Side-chain replacements in a nanobody modelled against a Flavobacterium DUF7793 protein

The target is a DUF7793 domain-containing protein from Flavobacterium, and the sequence used may cover only one domain of it. The binder is a nanobody of 112 residues. All structures and binding effects described here are computed, and none has been measured in the laboratory.

Target sequence: MTELENEFIRFWIVDGILYSKFKREVNFDLDIIKKLIETRHAISNNVNQYWCYDVKEANEFPKECRDYADIHGQDFLFACALVINSHIQKFLFNTFLKLKKSKIPFQAFTDNEKAMEWLMEIKAKNES

Starting nanobody sequence: EVQLVESGGGLVQAGGSLRLSCVASGILVEDNIVAWYRQPPGNERDWVATIIADKPEYADSVKGRFTVSRDNAKNTLYLQMNSLEPEDTATYYCWDLWTKIWGQGTLVTVSS

Backbone model:
């Protein structure tokens, strides 16, 4: 399976990178974060992914969703590049990610090409 | 509705001090990442200070002079600004990472 979507997000795999794009603006609640993780796990099919996670259409991410994602959101991942629309957000996200000490490499970018390059570097290292 | 409201700005002499407040509603400051930014006249907004995982972080230009803190009971983020310089003149804003909401800003003017 190389493509899967639900009512608010589309996932697809190209050249060993998992991409996603929200189909509309999203304010997260528990139902949405649960469905997102479930759909990502389904397309992952027990294979760890390099995820280019575009969050430009995601607005609110409340604490209960953050807590849920901390527990359930890192399975089946080698790395995640978070693609955001603002240099203001990028600095704080990267500072937060550094202090959070994720199980996997996790980094924010404002440029899709740089996010892909970073994921490809990790992938090349892991597969060599 | 999420709101962030800054206050405490004003005119101060170089070498002086001010304390800014950012009162939040619709979110808890302790559950979010609320940061101080500033916009000098005619310039872009620059990050100043924030608290992440109970640890304060500062821009190099303000280290040792500014202190960020919060009062969870008042749902308020503070910025204590000491040894103020004319280069600190700016509109000061608070901003929340998770909701992307800006406050209205409070003007700080430092005269020589």
């Amino acid at each position: 399976m190389t493509e899967l979507e639900n009512e608010f997000i589309r996932f697809w795999i190209v050249d060993g990178i998992l991409y996603s794009k929200f189909k509309r603006e999203v304010n997260f609640d528990l139902d949405i974060i649960k469905k997102l993780i479930e759909t990502r796990h389904a397309i992952s099919n027990n294979v760890n992914q390099y995820w280019c996670y575009d969050v430009k259409e995601a607005n609110e991410f409340p604490k209960e969703c953050r807590d849920y994602a901390d527990i359930h959101g890192q399975d089946f991942l080698f790395a995640c590049a978070l693609v955001i629309n603002s240099h203001i957000q990028k600095f704080l996200f990267n500072t937060f990610l550094k202090l959070k000490k994720s199980k996997i490499p996790f980094q924010a970018f404002t440029d899709n090409e740089k996010a892909m390059e970073w994921l490809m570097e990790i992938k090349a290292k892991n597969e060599s | 509705e999420v709101q962030l409201v800054e206050s405490g700005g004003g005119l101060v002499q170089a070498g002086g001090s001010l304390r800014l407040s950012c009162v939040a509603s619709g979110i808890l400051v302790e559950d979010n990442i609320v940061a101080w930014y500033r916009q000098p006249p005619g310039n872009e907004r620059d990050w100043v200070a924030t608290i992440i995982a109970d640890k304060p972080e500062y821009a190099d230009s303000v280290k040792g002079r500014f202190t960020v803190s919060r009062d969870n009971a008042k749902n308020t983020l503070y910025l204590q600004m000491n040894s103020l310089e004319p280069e600190d003149t700016a509109t000061y804003y608070c901003w929340d990472l998770w909701t992307k909401i800006w406050g209205q800003g409070t003007l700080v003017t430092v005269s020589s």

The site on the target combines a largely hydrophobic helical surface, including Ile88, Phe91, Leu92, Phe93, Thr95, Phe96 and Leu99, with the loop around Phe61 and the helical residues Lys63 and Arg66. The starting nanobody meets it with all three CDR loops and several framework residues. Numbering is sequential along each chain and follows no antibody scheme. Every replacement is in the nanobody, and each variant is built on and compared with the template, the best design up to that point.

The first variant combines Leu97 to Phe with Thr99 to Val, both in CDR3, and is predicted to associate with the target more readily than the starting design. Leu97 lies against target Leu92 and Phe93, whereas the new ring lies against Gln89 and Phe93. Val99 reaches target Pro62, where the threonine had no steady contact. Nanobody Asn32 also gains a hydrogen bond to target Arg66, while nanobody Lys100 loses one to the target backbone. Aromatic pairing and extra nonpolar contact are both plausible gains, but their shares cannot be separated. This variant becomes the template.

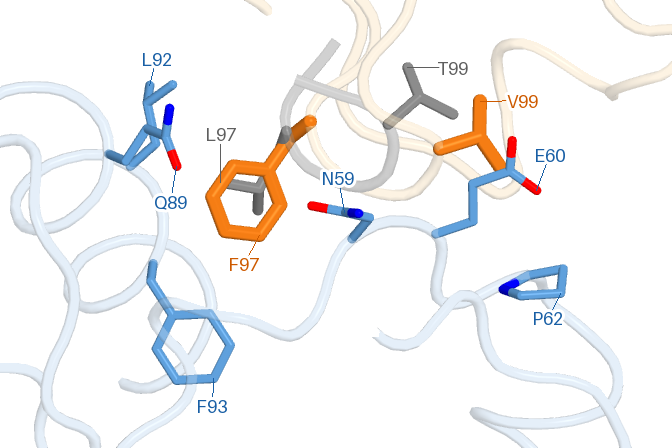
Leu97 to Phe and Thr99 to Val near target Pro62, Gln89, Leu92 and Phe93, with old side chains in gray, new ones in orange and target residues in blue. Each close-up shows one of several predicted models, with close polar atoms joined by dashes; the text follows the consensus of the predictions, so the two can differ.

The model suggests that Lys100 to Tyr, in CDR3, greatly hinders recognition of the target. Both side chains rest on target Asn59 and hydrogen bond to target Gln89, although the bond from nanobody Asn32 to target Arg66 disappears. These contacts hardly account for so large a loss. The flexible, charged lysine may suit its polar surroundings better than a rigid ring, and it is retained.

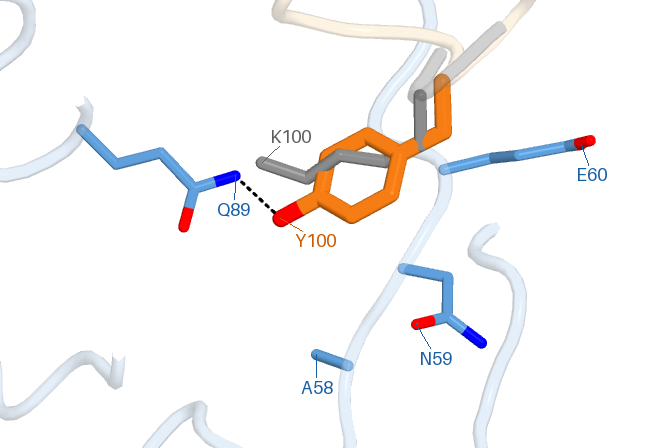
Lys100 to Tyr beside target Asn59, Glu60 and Gln89.

With Ile33 to Leu, in CDR1, predicted binding weakens. Either isomer touches target Phe96, but in CDR3 Val99 leaves target Pro62 and Lys100 loses its hydrogen bond to target Gln89. Moving the branch point of the side chain may shift how the nanobody sits. The template keeps Ile33.

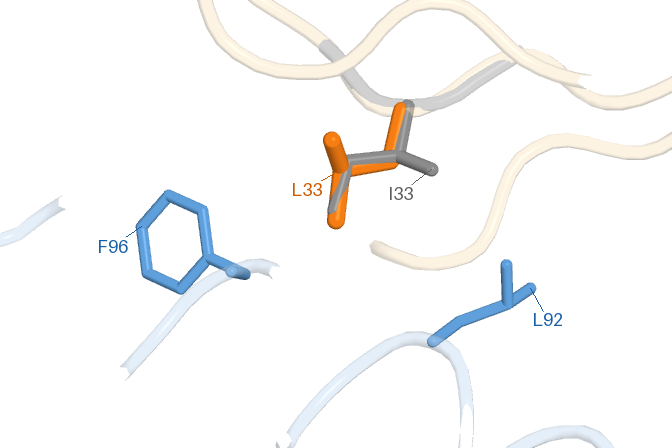
Ile33 to Leu beside target Leu92 and Phe96.

For Phe97 to Tyr, in CDR3, the computed binding is much weaker than that of the template. The phenylalanine sits against target Gln89 and Phe93, but the tyrosine variant yields no reliable bound structure, so its contacts are unknown. The added hydroxyl may lack room or a hydrogen-bonding partner. Phe97 stays.

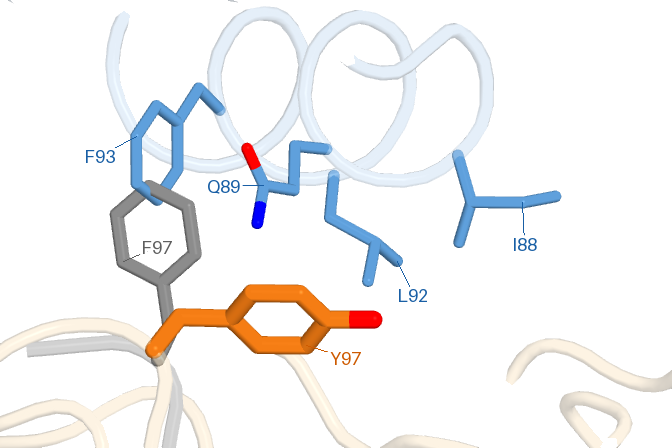
Phe97 to Tyr with target Ile88, Gln89, Leu92 and Phe93.

Ile33 to Val in CDR1, together with Glu57 to Tyr in CDR2, makes for a worse predicted binder. The shorter valine only grazes target Phe96, while Tyr57 meets target Phe91 and Thr95 as the glutamate does. Nanobody Trp47 comes off target Leu92, and the hydrogen bonds from Asn32 and Lys100 of the nanobody are lost. Thinner coverage of Phe96 could be responsible, though the tyrosine may also contribute. Neither replacement is kept.

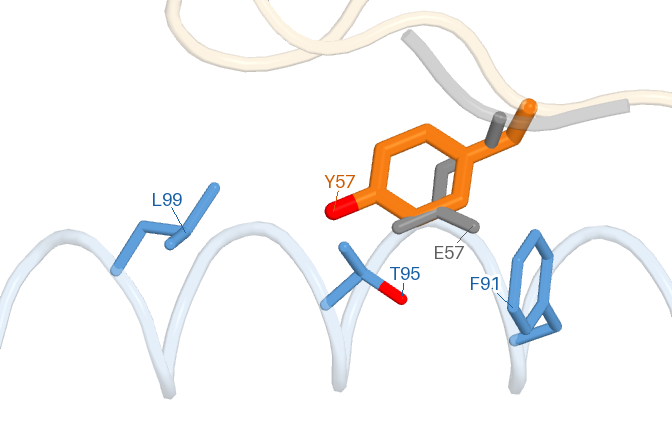
Glu57 to Tyr beside target Phe91, Thr95 and Leu99.

A variant with Ile52 to Val in CDR2 and Val99 to Thr in CDR3 is expected to associate less readily than the template. Ile52 spans target Leu92, Thr95, Phe96 and Leu99, whereas valine, one carbon smaller, retains only Thr95 and Phe96. The restored threonine gives up target Pro62 and just brushes target Glu60. Both replacements remove nonpolar contact, so either could explain the result, and the template is unchanged.

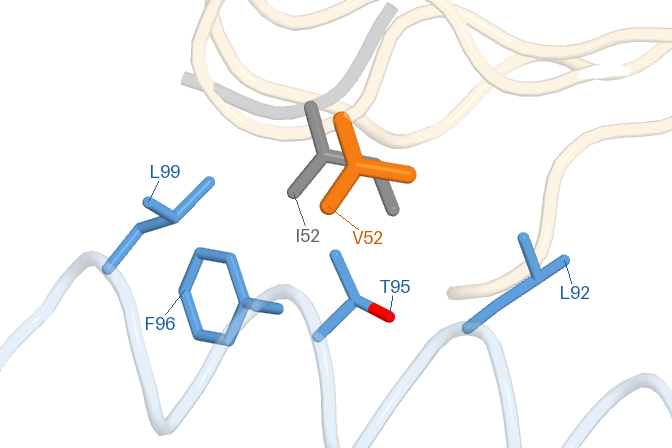
Ile52 to Val among target Leu92, Thr95, Phe96 and Leu99.

The model suggests that Glu57 to Leu, in CDR2, enhances recognition of the target. The partners remain target Phe91 and Thr95, but an uncharged side chain now covers them, probably avoiding the cost of shielding a carboxylate from water. The gain comes despite the loss of the Asn32 bond to target Arg66 and the Val99 contact with target Pro62, so neither appears essential. Leu57 enters the template.

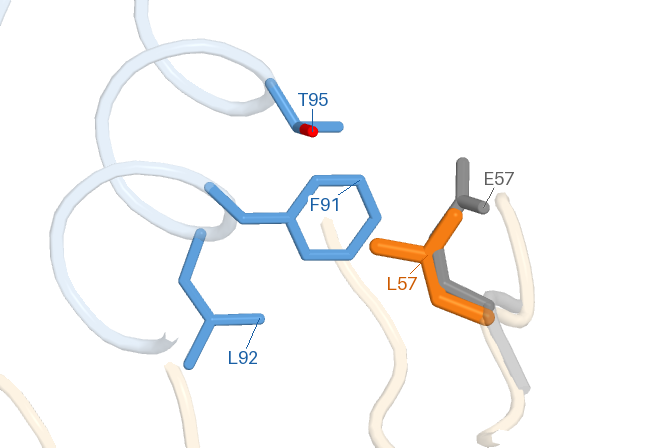
Glu57 to Leu beside target Phe91, Leu92 and Thr95.

With Ala53 to Phe, also in CDR2, predicted binding improves. Alanine reaches only target Leu99, while the ring extends over Phe96, Leu99 and Lys100 of the target. Nanobody Thr50 also regains contact with target Leu92. The ring probably buries surface that a methyl group leaves exposed, including the hydrocarbon part of the lysine. Phe53 is carried forward.

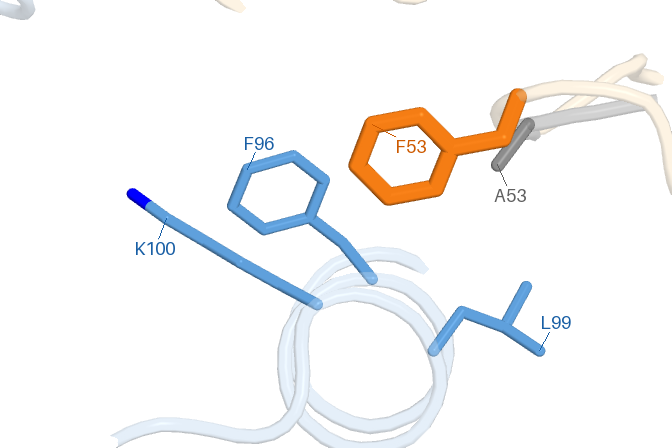
Ala53 to Phe beside target Phe96, Leu99 and Lys100.

For the CDR2 pair Thr50 to Leu and Leu57 to Ile, the calculation gives far weaker binding. Leu50 still touches target Leu92, but Ile57 keeps only target Phe91 and loses Thr95. Nanobody Trp47 and Ile52 both come off Leu92 as nanobody Phe97 moves onto it, and nanobody Trp95 leaves target Gln89. Crowding around Leu92 and a poorer fit at position 57 are both possible causes. The pair is discarded.

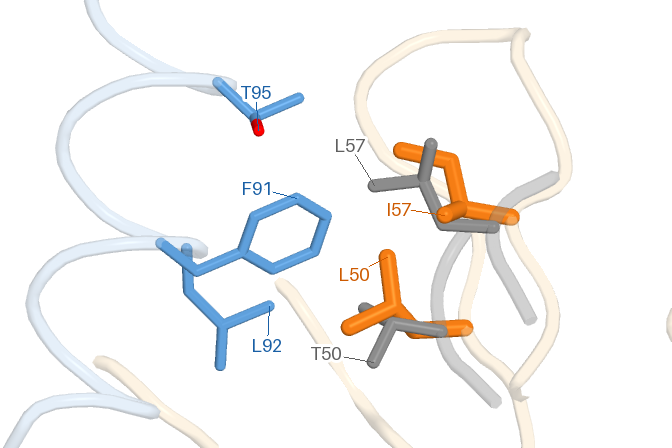
Thr50 to Leu and Leu57 to Ile beside target Phe91, Leu92 and Thr95.

Against this target, Leu57 to Trp alone makes for a worse binder in the model. The indole keeps target Phe91 and Thr95 and adds target Leu99, so the contacts do not explain the decline. The position may favor a medium-sized side chain over a bulky ring, and Leu57 remains.

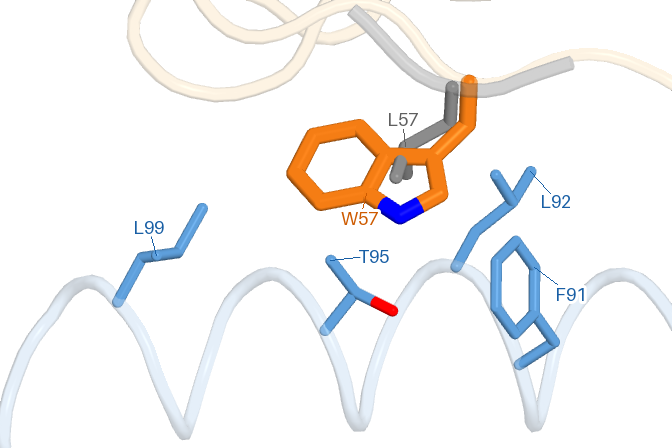
Leu57 to Trp beside target Phe91, Leu92, Thr95 and Leu99.

The variant carrying Ile52 to Phe and Phe53 to Leu, both in CDR2, is predicted to associate far less readily than the template. Phe52 holds target Thr95, Phe96 and Leu99 but loses Leu92. Leu53 retains only target Leu99, giving up Phe96 and Lys100. Neighboring nanobody residues also let go: Thr50 of target Leu92, Lys55 of target Leu99, and Leu57 of target Phe91. Moving the ring one position along appears to spoil the fit of the whole loop, and the template stands.

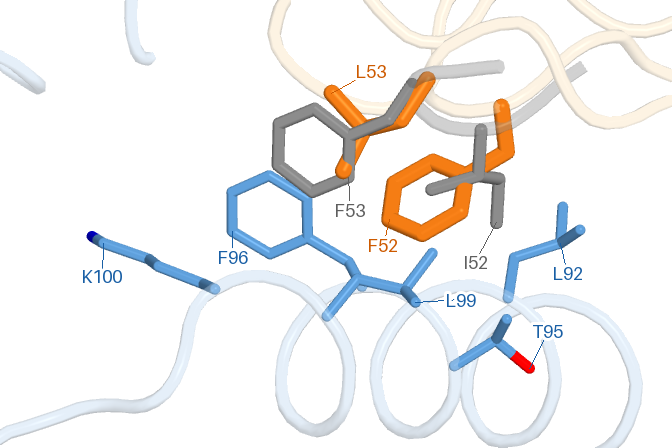
Ile52 to Phe and Phe53 to Leu among target Leu92, Thr95, Phe96, Leu99 and Lys100.

The model suggests that Thr50 to Tyr with Phe53 to Ile, again in CDR2, hinders recognition. Tyr50 touches target Ile88 as well as Leu92, while nanobody Trp47 loses Ile88. Ile53 has the same target partners as the phenylalanine. In CDR1, Asp31 forms salt bridges with target Lys63 and Lys100 but loses its backbone hydrogen bond to target Arg66. The new charge pairs may not repay this rearrangement or the loss of the ring at position 53. Neither replacement is adopted.

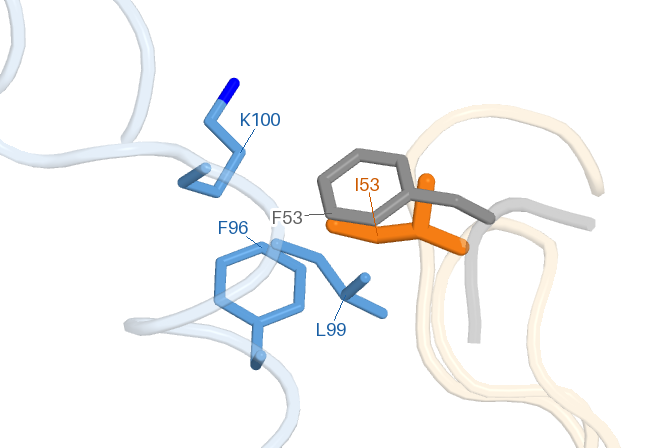
Phe53 to Ile beside target Phe96, Leu99 and Lys100.

With Asp31 to His in CDR1 and Lys55 to Pro in CDR2, predicted binding weakens sharply. His31 preserves the contact with target Lys63 and the backbone bond to target Arg66, but removes a negative charge beside these basic residues. Pro55 loses the lysine's contact with target Leu99. Nanobody Ile52 also leaves Leu99, and Phe53 comes off target Phe96 and Lys100. Proline may distort CDR2, although the lost charge could matter too. The template is retained.

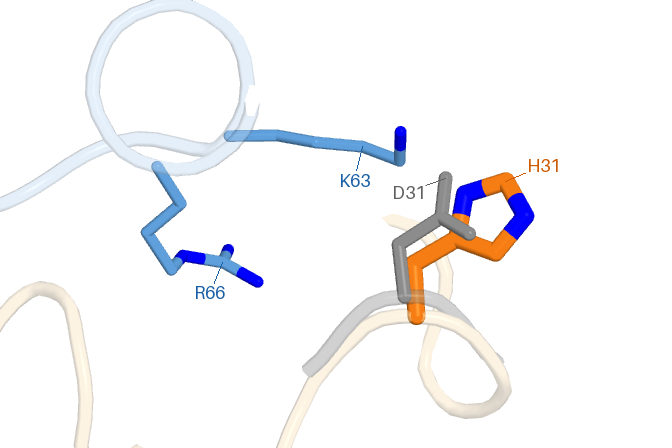
Asp31 to His beside target Lys63 and Arg66.

For Phe53 to Trp with Leu57 to Met, both in CDR2, computed binding is weaker than for the template. Trp53 still covers target Phe96, Leu99 and Lys100, and Met57 still meets target Phe91 and Thr95. The unchanged contacts offer no explanation, though the larger ring or the more flexible methionine may fit less closely. Both are set aside.

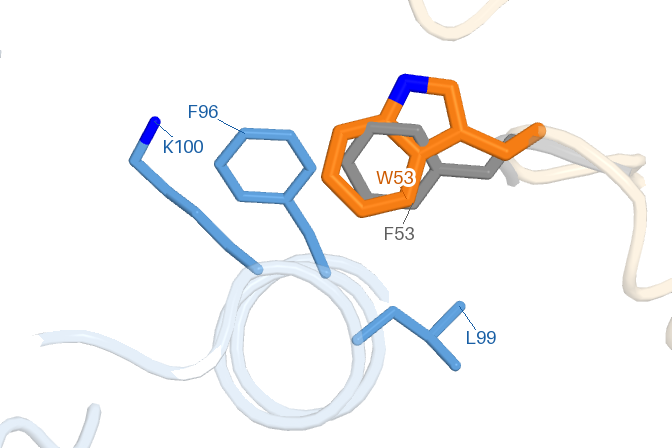
Phe53 to Trp beside target Phe96, Leu99 and Lys100.

Phe53 to Tyr makes for an essentially unchanged binder in the prediction. The ring lies on target Phe96, Leu99 and Lys100 as before. The hydroxyl seems to be accommodated here, unlike at nanobody position 97, perhaps because it can face water. With no clear gain, Phe53 stays.

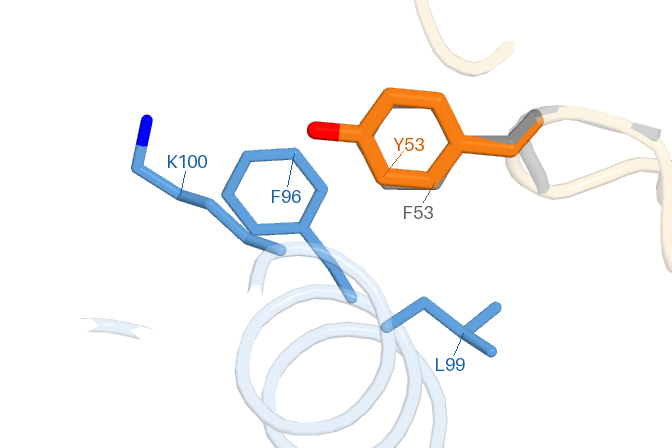
Phe53 to Tyr beside target Phe96, Leu99 and Lys100.

The Asp31 to Glu variant, altered in CDR1, is expected to associate about as readily as the template. Glutamate keeps the negative charge, the contact with target Lys63 and the backbone bond to target Arg66. Nanobody Asn32 recovers its hydrogen bond to Arg66, with no evident benefit. Asp31 is retained.

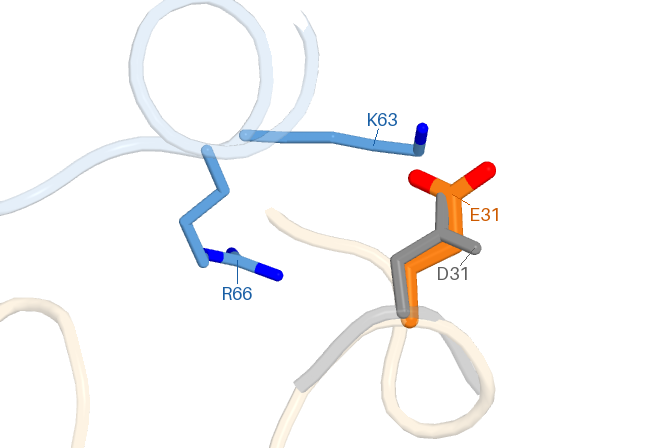
Asp31 to Glu beside target Lys63 and Arg66.

The best design overall therefore carries Ala53 to Phe, Glu57 to Leu, Leu97 to Phe and Thr99 to Val. It is predicted to bind far better than the starting nanobody, and its interface is modelled with confidence.

Final nanobody sequence: EVQLVESGGGLVQAGGSLRLSCVASGILVEDNIVAWYRQPPGNERDWVATIIFDKPLYADSVKGRFTVSRDNAKNTLYLQMNSLEPEDTATYYCWDFWVKIWGQGTLVTVSS

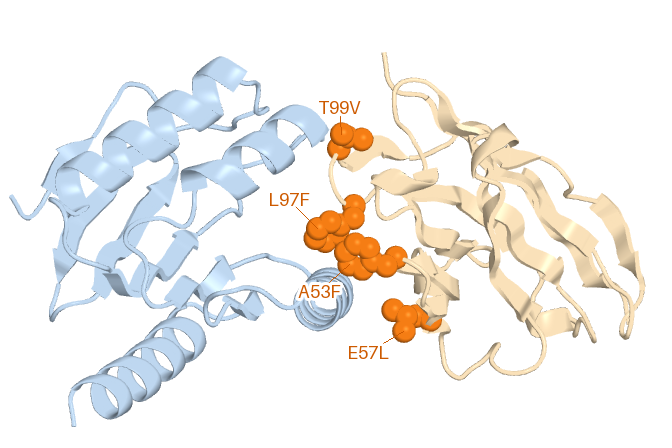
The whole final complex, with the target in pale blue, the nanobody in pale orange and the side chains that differ from the start as orange spheres.

The predictions favor a binder that covers the target's hydrophobic helical surface with closely fitting side chains. In CDR2, they favor isoleucine at position 52 across target Leu92, Thr95, Phe96 and Leu99, phenylalanine or tyrosine at 53 over target Phe96, Leu99 and Lys100, and leucine at 57 on target Phe91 and Thr95. Nanobody Ile33 adds to the coverage of Phe96, and the small Thr50 sits on Leu92. In CDR3, they favor phenylalanine at 97 against target Gln89 and Phe93, and lysine at 100 beside target Asn59 and Gln89. Either acidic residue serves at nanobody position 31, near target Lys63 and Arg66. Three nanobody tryptophans, never varied, complete the interface: Trp47 on target Ile88, Phe91 and Leu92, Trp95 on target Gln89, and Trp98 on target Phe61, Arg66, Phe93 and Phe96, with a backbone hydrogen bond to Phe61.

In the nanobody, the predictions disfavor tyrosine at 97 or 100 most strongly among single replacements, followed by leucine at 33 and by tryptophan or glutamate at 57. Enlarging position 50, resizing 52, shortening 33, and placing proline at 55 or histidine at 31 also accompany weaker predicted binding, although each occurs only alongside another replacement. Added bulk and extra contacts are not enough in themselves, and the models appear to reward them only where the side chain fits without displacing its neighbors.